# Fitting a minibinder to a Salmonella DUF551 protein

A tryptophan sits in a loop of the target, a DUF551 domain-containing protein from Salmonella enterica. A valine and a tyrosine follow it, and then comes a stretch rich in acidic residues. The binder facing this site is an 88-residue minibinder.

Target sequence: MQEARYDTKAVRDVIAERLRQQSVEGWTPEHDDAYDGGELAGAAVCYARHVSARGWVYAENPAAYQDEDVPGDWPWAEEWWKPTSPCRDLEKAGALILAEMERINRVTGAGEGGTVVGEVSRG

Starting binder: MKVKLKLKNGKEIEVEVTKEELIELLKELAKDPDEVIEVIIFDKKSRKKPHRIKITLEYLKKHPNQIIDYIKNSNIADEPIESYKEEQ

Predicted structure:
Amino acid sequence: MQEARYDTKAVRDVIAERLRQQSVEGWTPEHDDAYDGGELAGAAVCYARHVSARGWVYAENPAAYQDEDVPGDWPWAEEWWKPTSPCRDLEKAGALILAEMERINRVTGAGEGGTVVGEVSRG
Amino acid sequence: MKVKLKLKNGKEIEVEVTKEELIELLKELAKDPDEVIEVIIFDKKSRKKPHRIKITLEYLKKHPNQIIDYIKNSNIADEPIESYKEEQ
Repeated sequence: MQEARYDTKAVRDVIAERLRQQSVEGWTPEHDDAYDGGELAGAAVCYARHVSARGWVYAENPAAYQDEDVPGDWPWAEEWWKPTSPCRDLEKAGALILAEMERINRVTGAGEGGTVVGEVSRG
Repeated sequence: MKVKLKLKNGKEIEVEVTKEELIELLKELAKDPDEVIEVIIFDKKSRKKPHRIKITLEYLKKHPNQIIDYIKNSNIADEPIESYKEEQ
């Protein structure tokens, strides 16, 4: 089955977080277009890197995981750095990656969908 | 910052190191752990609660570059930023 829908909990959770960021936090495509300095990808790196080391950095004190100070390469104001748990932070990282991919597609005009976008042809 | 080396015989050695010295120490231990079985890092650079980090030599030898790159790119063992300290 080469066309089976890839629909796992992880996929659904990343999609849900991407939608939440747009509807609740206002991180719409228009908002994201202002971040042409790589900020969306950079923030995803911060969260993914935080998760990657959890097994040794926080092994003796798991509670310290969510208390970690903002990374020096975090692209935004400190209050937006909100680690909570590994899976939750990866949901955020995945959603940020999706946002950057979508922003890149809008800038290059490489968006998928062919004739649907703009009701003419591709947009 | 303070680093503690735990040896196979239960003895512990404490050293005071900079971030760069910690990185070099970990590189050397990954190649030749000698009698060391654990490295314990006491990170106190921030206003948040002191943070004790334990790295077993088994894990360090398995993932040396990942651990070293993480330390380079994170707040662990960072020196205080001089402009931050001027608010005194």

Every structure and outcome here comes from computed models of the complex, and nothing is measured.

At the start, binder I53, I55, Y59, I67, Y70 and I71 gather around target W56, while binder R52 and K54 form salt bridges with target E60. All mutations are in the binder, and each variant is built on the baseline, the best design so far.

## 1. H51W and N73Q

After H51W and N73Q, does the binder bind more or less avidly? Less avidly, the prediction suggests. In the baseline, binder H51 on strand 4 rests against target A64, and binder N73 on helix 3 makes a backbone hydrogen bond to target R49. The variant cannot be placed reliably, so the cause stays open.

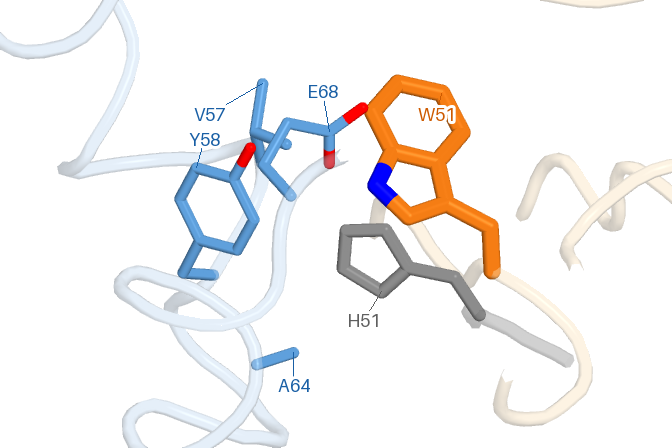
H51W laid onto the earlier pose, with the old side chain gray, the new one orange, and target V57, Y58, A64 and E68 blue. Here and below, any dashes link polar atoms that lie close in one sampled model; the text goes by what most predictions agree on, which may be fewer bonds.

## 2. Y59F

Does Y59F do anything to binding at all? Yes, it strengthens predicted binding. Either ring at this helix 2 position lies against target W56, so the contacts do not explain the gain, though shedding a hydroxyl may suit the nonpolar surroundings. Y59F joins the baseline.

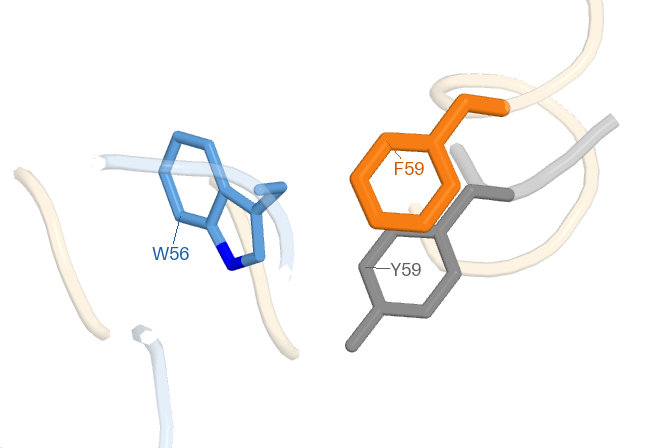
Y59F beside target W56.

## 3. R47N and N73H

Do R47N and N73H strengthen the binder's hold? Yes, modelled binding improves, and both are kept. Binder loop residue 47 gives up a faint contact with target D69. Binder H73 still leans on target R49, now also meeting target D73 and bonding backbone to backbone with target G72.

Elsewhere, binder Q66 gains a hydrogen bond to target S52, while binder Y70 and N75 release target R49 and D69, respectively. The histidine is a plausible contributor, but neither mutation is tested alone.

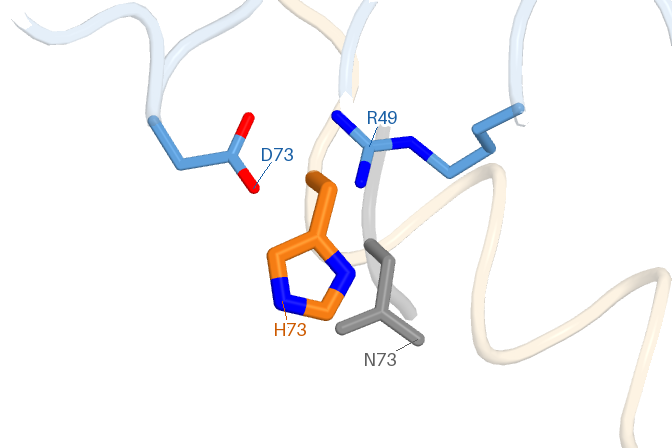
N73H with target R49 and D73.

## 4. K45R and H73Y

At a best estimate, do K45R and H73Y strengthen, weaken or preserve binding? They weaken it, by the computed estimate. On strand 3, binder R45 forms a salt bridge with target E68, which the lysine only grazes. Binder Y73 keeps the histidine's contacts, so nothing here accounts for the decline.

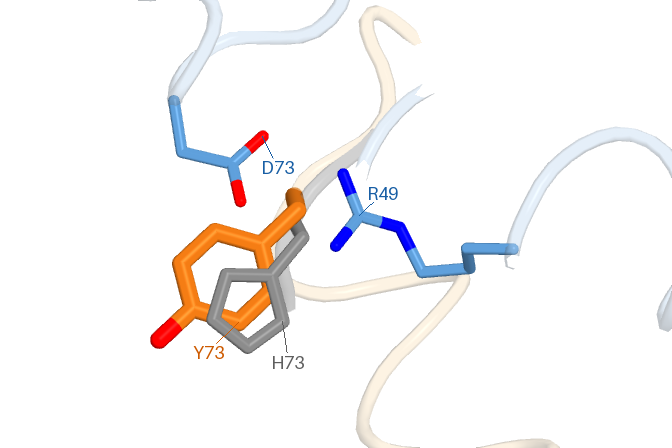
H73Y with target R49 and D73.

## 5. K11E and K48G

With K11E and K48G, is binding tighter or looser? Far tighter, according to the prediction, and both enter the baseline. Binder position 11, on strand 2, has no lasting target contact before or after. Position 48, on strand 4, loses a glancing touch with target D67.

The gains appear nearby: binder K45 packs against target Y58 and hydrogen-bonds to it, and binder S46 makes a backbone hydrogen bond to target D69. Glycine's flexibility may let this segment settle, although the charge reversal at position 11 could also matter.

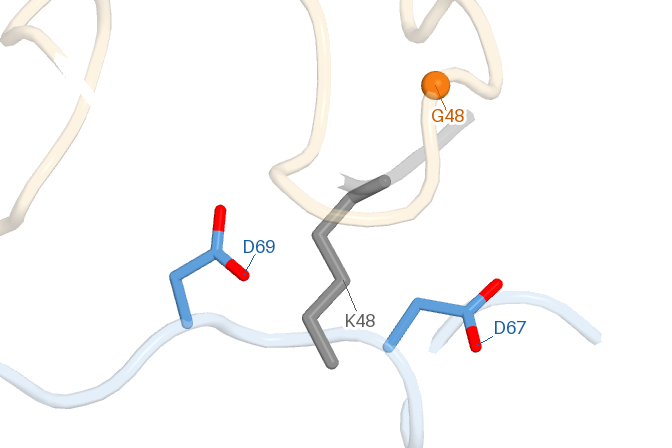
K48G near target D67 and D69.

## 6. F59S and I67T

Do F59S and I67T affect binding? Yes, they greatly weaken predicted binding. Binder F59 and I67 press on target W56 from helices 2 and 3, and the variant has no dependable pose. Small polar side chains probably cover the tryptophan poorly, though the two effects cannot be separated.

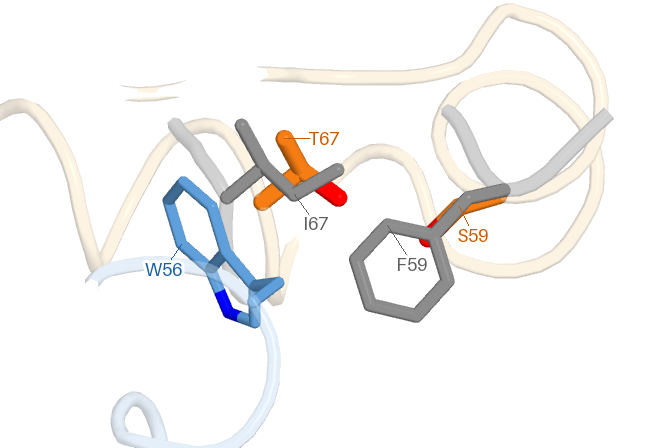
F59S and I67T laid onto the earlier pose beside target W56.

## 7. E82P

Does E82P strengthen the grip on the target? No, modelled binding gets much weaker. Neither residue at this loop position engages the target, yet binder K45 loses target Y58, and binder N47 loses its hydrogen bond to target D67. Binder Y70 and N75 regain their earlier contacts. Proline restricts the backbone and may alter the fit from a distance.

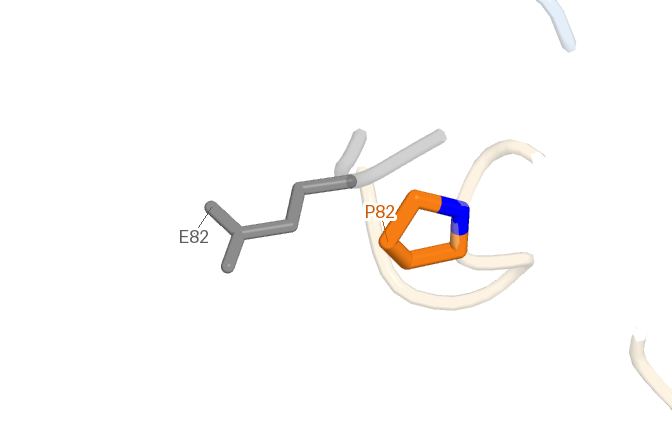
E82P, with no target residue close enough to draw.

## 8. K45Y

Would you expect K45Y to strengthen, weaken or preserve binding? The prediction is a sharp weakening. Binder K45 lies along target Y58 and D67, hydrogen-bonds to that tyrosine and pairs with target E68. Its replacement merely brushes target D69, and binder S46 and N47 lose hydrogen bonds too. A flexible, positive side chain seems to suit this acidic loop better than a neutral ring.

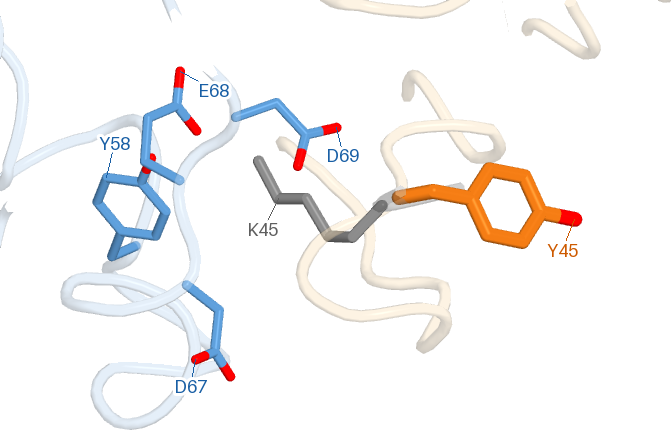
K45Y among target Y58, D67, E68 and D69.

## 9. E86K

After E86K, does the binder hold on more or less avidly? Apparently neither, as predicted binding looks unchanged. This loop position near the binder's end makes no stable target contact with either charge. The baseline keeps E86.

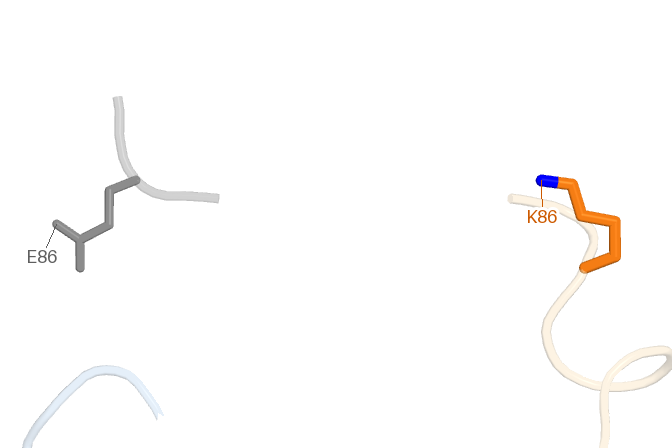
E86K, with the old binder laid onto the new pose and no target residue nearby.

## 10. K45F and Y70R

Do K45F and Y70R make any difference? Yes, computed binding falls steeply. In the baseline, binder Y70 on helix 3 nestles against target A53, W56, V57 and E68, hydrogen-bonding to the last. The variant yields no trustworthy pose. Putting charge on that largely nonpolar patch could hurt, as could losing binder K45's salt bridge.

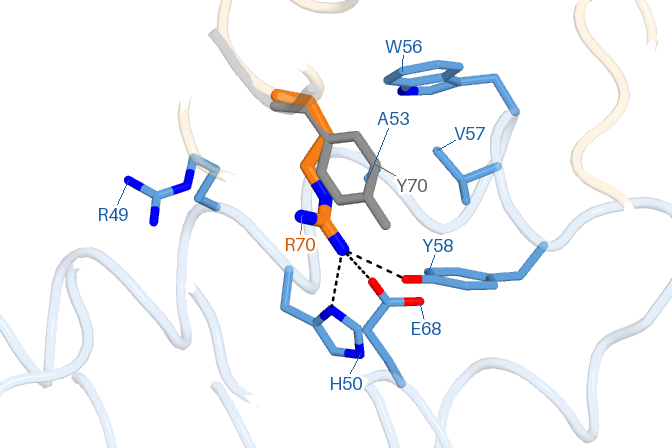
Y70R with target residues including A53, W56, V57 and E68.

## 11. Y70H and H73Y

Do Y70H and H73Y tighten the hold? No, it is predicted to be far weaker. Binder H70 keeps target A53 and W56 and adds target R49, but no longer reaches target V57 or E68. Binder Y73 retains the histidine's contacts, while binder K45 and N47 lose target Y58 and D67, respectively. The shorter side chain at 70 may matter, but H73Y also appears in the weakened variant 4.

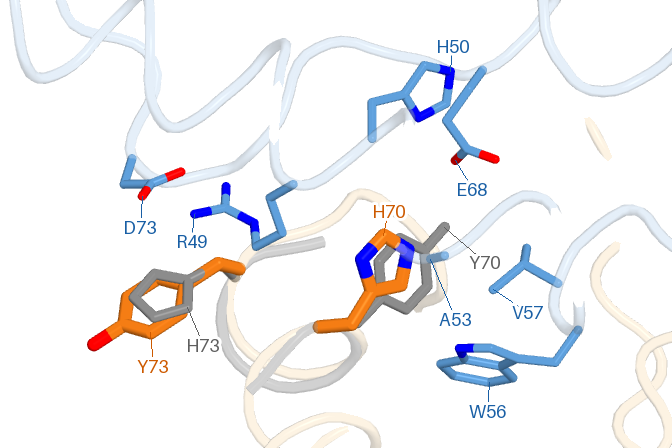
Y70H and H73Y with target residues including R49, W56, E68 and D73.

## 12. D69W and H73K

What is your estimate for D69W and H73K: stronger, weaker or unchanged? Much weaker, as modelled. On helix 3, binder W69 packs against target R49, which the aspartate hardly reaches. Binder K73 keeps that arginine but loses target D73 and G72. Binder H51, Y70 and I71 gain packing, which apparently cannot offset these losses and the broken hydrogen bonds of binder K45 and N47.

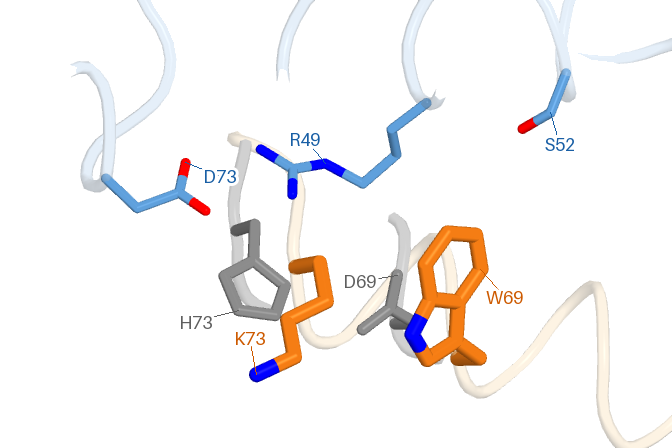
D69W and H73K with target R49, S52 and D73.

## 13. H51K and L57I

Following H51K and L57I, is binding more or less avid? Far less, the model suggests. Binder H51 hydrogen-bonds to the backbone of target V57 and rests on target Y58. Lysine trades this for packing against target V57 and a salt bridge with target E68, while binder K45 and N47 lose their hydrogen bonds. Binder position 57, on helix 2, does not engage the target, though an indirect effect remains possible.

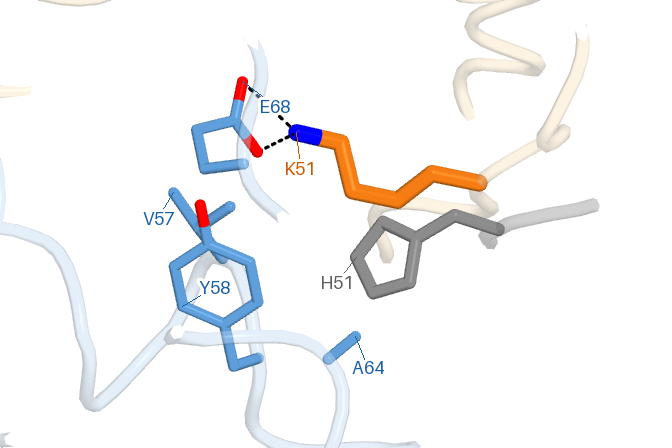
H51K with target V57, Y58, A64 and E68.

## 14. H51F and Y70F

Do H51F and Y70F change binding at all? Yes, they are predicted to weaken it greatly. Both rings still pack, but binder F51 cannot hydrogen-bond to the target V57 backbone, nor binder F70 to target E68. The hydrogen bonds of binder K45 and N47 also vanish. Polar groups therefore seem useful at one or both mutated positions.

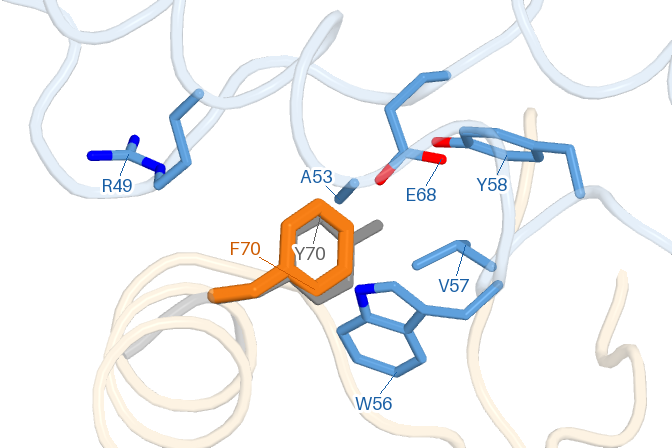
Y70F with target residues including A53, W56, V57 and E68.

## 15. K49Y and Q66T

Do K49Y and Q66T make the binder cling more firmly? No, computed binding is much weaker. On strand 4, binder Y49 forfeits the lysine's salt bridge with target D67. On helix 3, binder Q66 hydrogen-bonds to target S52 and W56, whereas the shorter threonine only skims the serine. Binder K45 and S46 lose hydrogen bonds as well, and either mutation could be responsible.

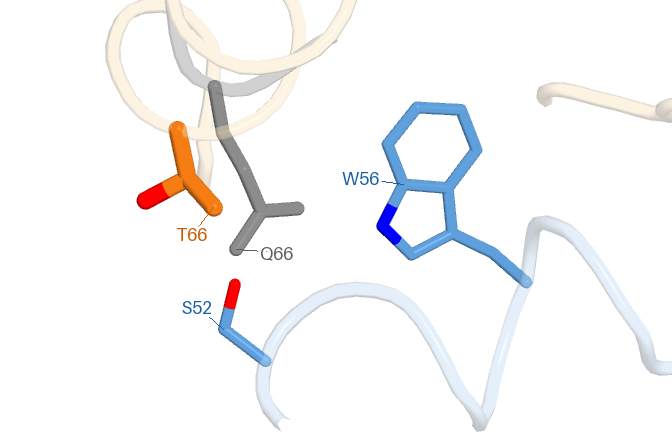
Q66T with target S52 and W56.

## 16. E86T

Is E86T likely to strengthen, weaken or preserve binding? It preserves it, by the computed estimate. Threonine, like glutamate and lysine in this loop, finds no lasting partner on the target. The baseline stays as it is.

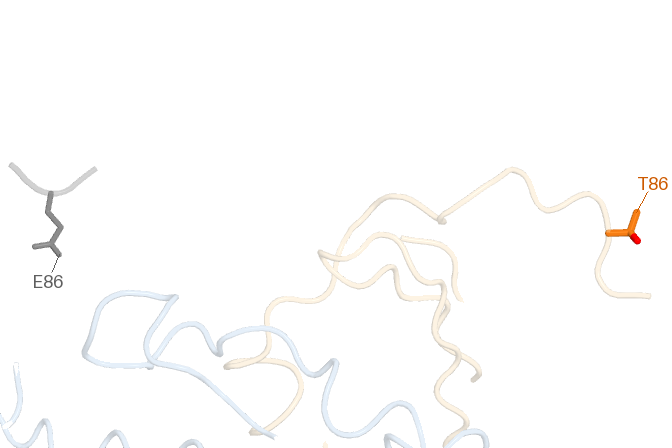
E86T, with the old binder laid onto the new pose and no target residue in range.

## 17. D69K

After D69K, does the binder bind more or less tightly? Far less tightly, in the prediction. Binder position 69 loses its light touch on target R49, and the pose shifts. Binder H51, Y70 and I71 gain packing, but binder K45 and N47 lose their hydrogen bonds. The aspartate may offer an attraction to the arginine that neither lysine nor tryptophan supplies.

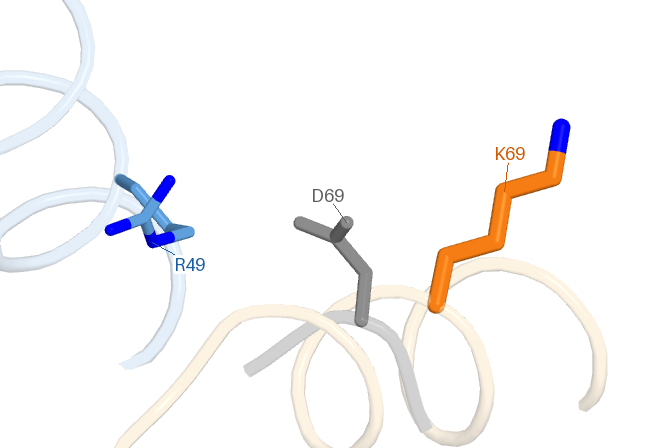
D69K near target R49.

## 18. S46K

Does S46K do anything to binding? Not really, it is predicted to be neutral. In its loop, binder S46 hydrogen-bonds to target D69, while lysine instead lies against target Y58 and D67. Binder N47 also loses its hydrogen bond, so the new packing may roughly repay the losses. The baseline keeps serine.

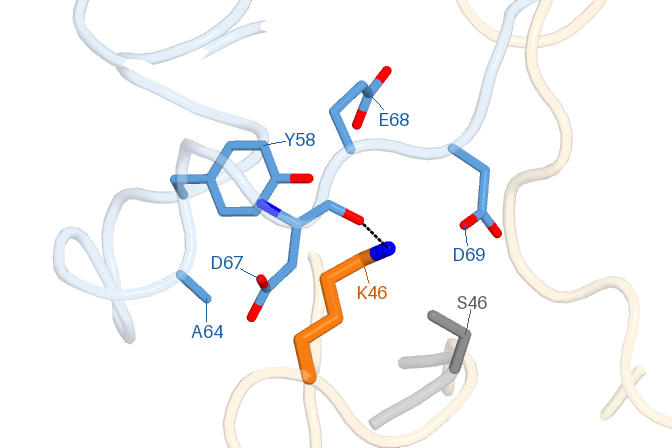
S46K, with the old binder laid onto the new pose, near target Y58, D67 and D69.

## 19. H73W

Does H73W strengthen the binder's hold? No, modelled binding drops sharply. Binder W73 still meets target R49 but loses target D73 and the backbone bond to target G72, and binder K45 and N47 lose their hydrogen bonds. The larger ring probably fits this spot less well than histidine.

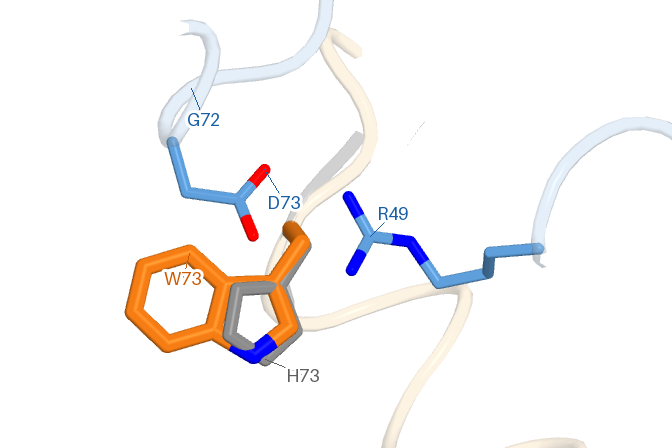
H73W with target R49, G72 and D73.

## What this target wants from a binder

The best design is variant 5, which carries K11E, R47N, K48G, Y59F and N73H. It is predicted to bind far better than the start, with a confidently modelled interface.

Final binder: MKVKLKLKNGEEIEVEVTKEELIELLKELAKDPDEVIEVIIFDKKSNGKPHRIKITLEFLKKHPNQIIDYIKHSNIADEPIESYKEEQ

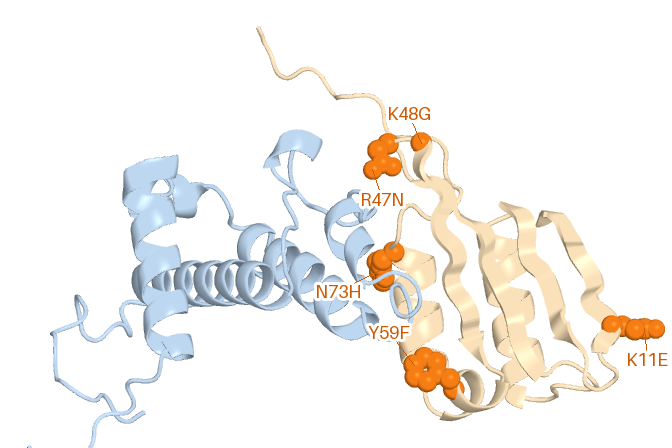
The final complex, with the target pale blue, the binder pale orange and side chains that differ from the start as orange spheres.

The predictions favor a nonpolar cover for target W56, built from binder I53, I55, F59 and I67. Around it, they favor side chains that can hydrogen-bond: binder Y70 to target E68, binder H51 to the target V57 backbone, and binder Q66 to target S52 and W56. These preferences rest mostly on paired mutations, so individual shares are uncertain. At binder position 73, designs with histidine fare best.

Along the acidic stretch, the favored design pairs binder K45 with target E68, binder K49 with target D67, and binder R52 and K54 with target E60. The contact between binder K45 and target Y58 looks especially valuable, since it disappears in every large predicted loss that has a reliable pose.

Binder positions 46 and 86 tolerate the changes tried. The predictions argue against an aromatic ring at binder position 45, lysine at 69, tryptophan at 73 and proline at 82, and against trading the interface's hydrogen bonds around target V57 and E68 for packing alone.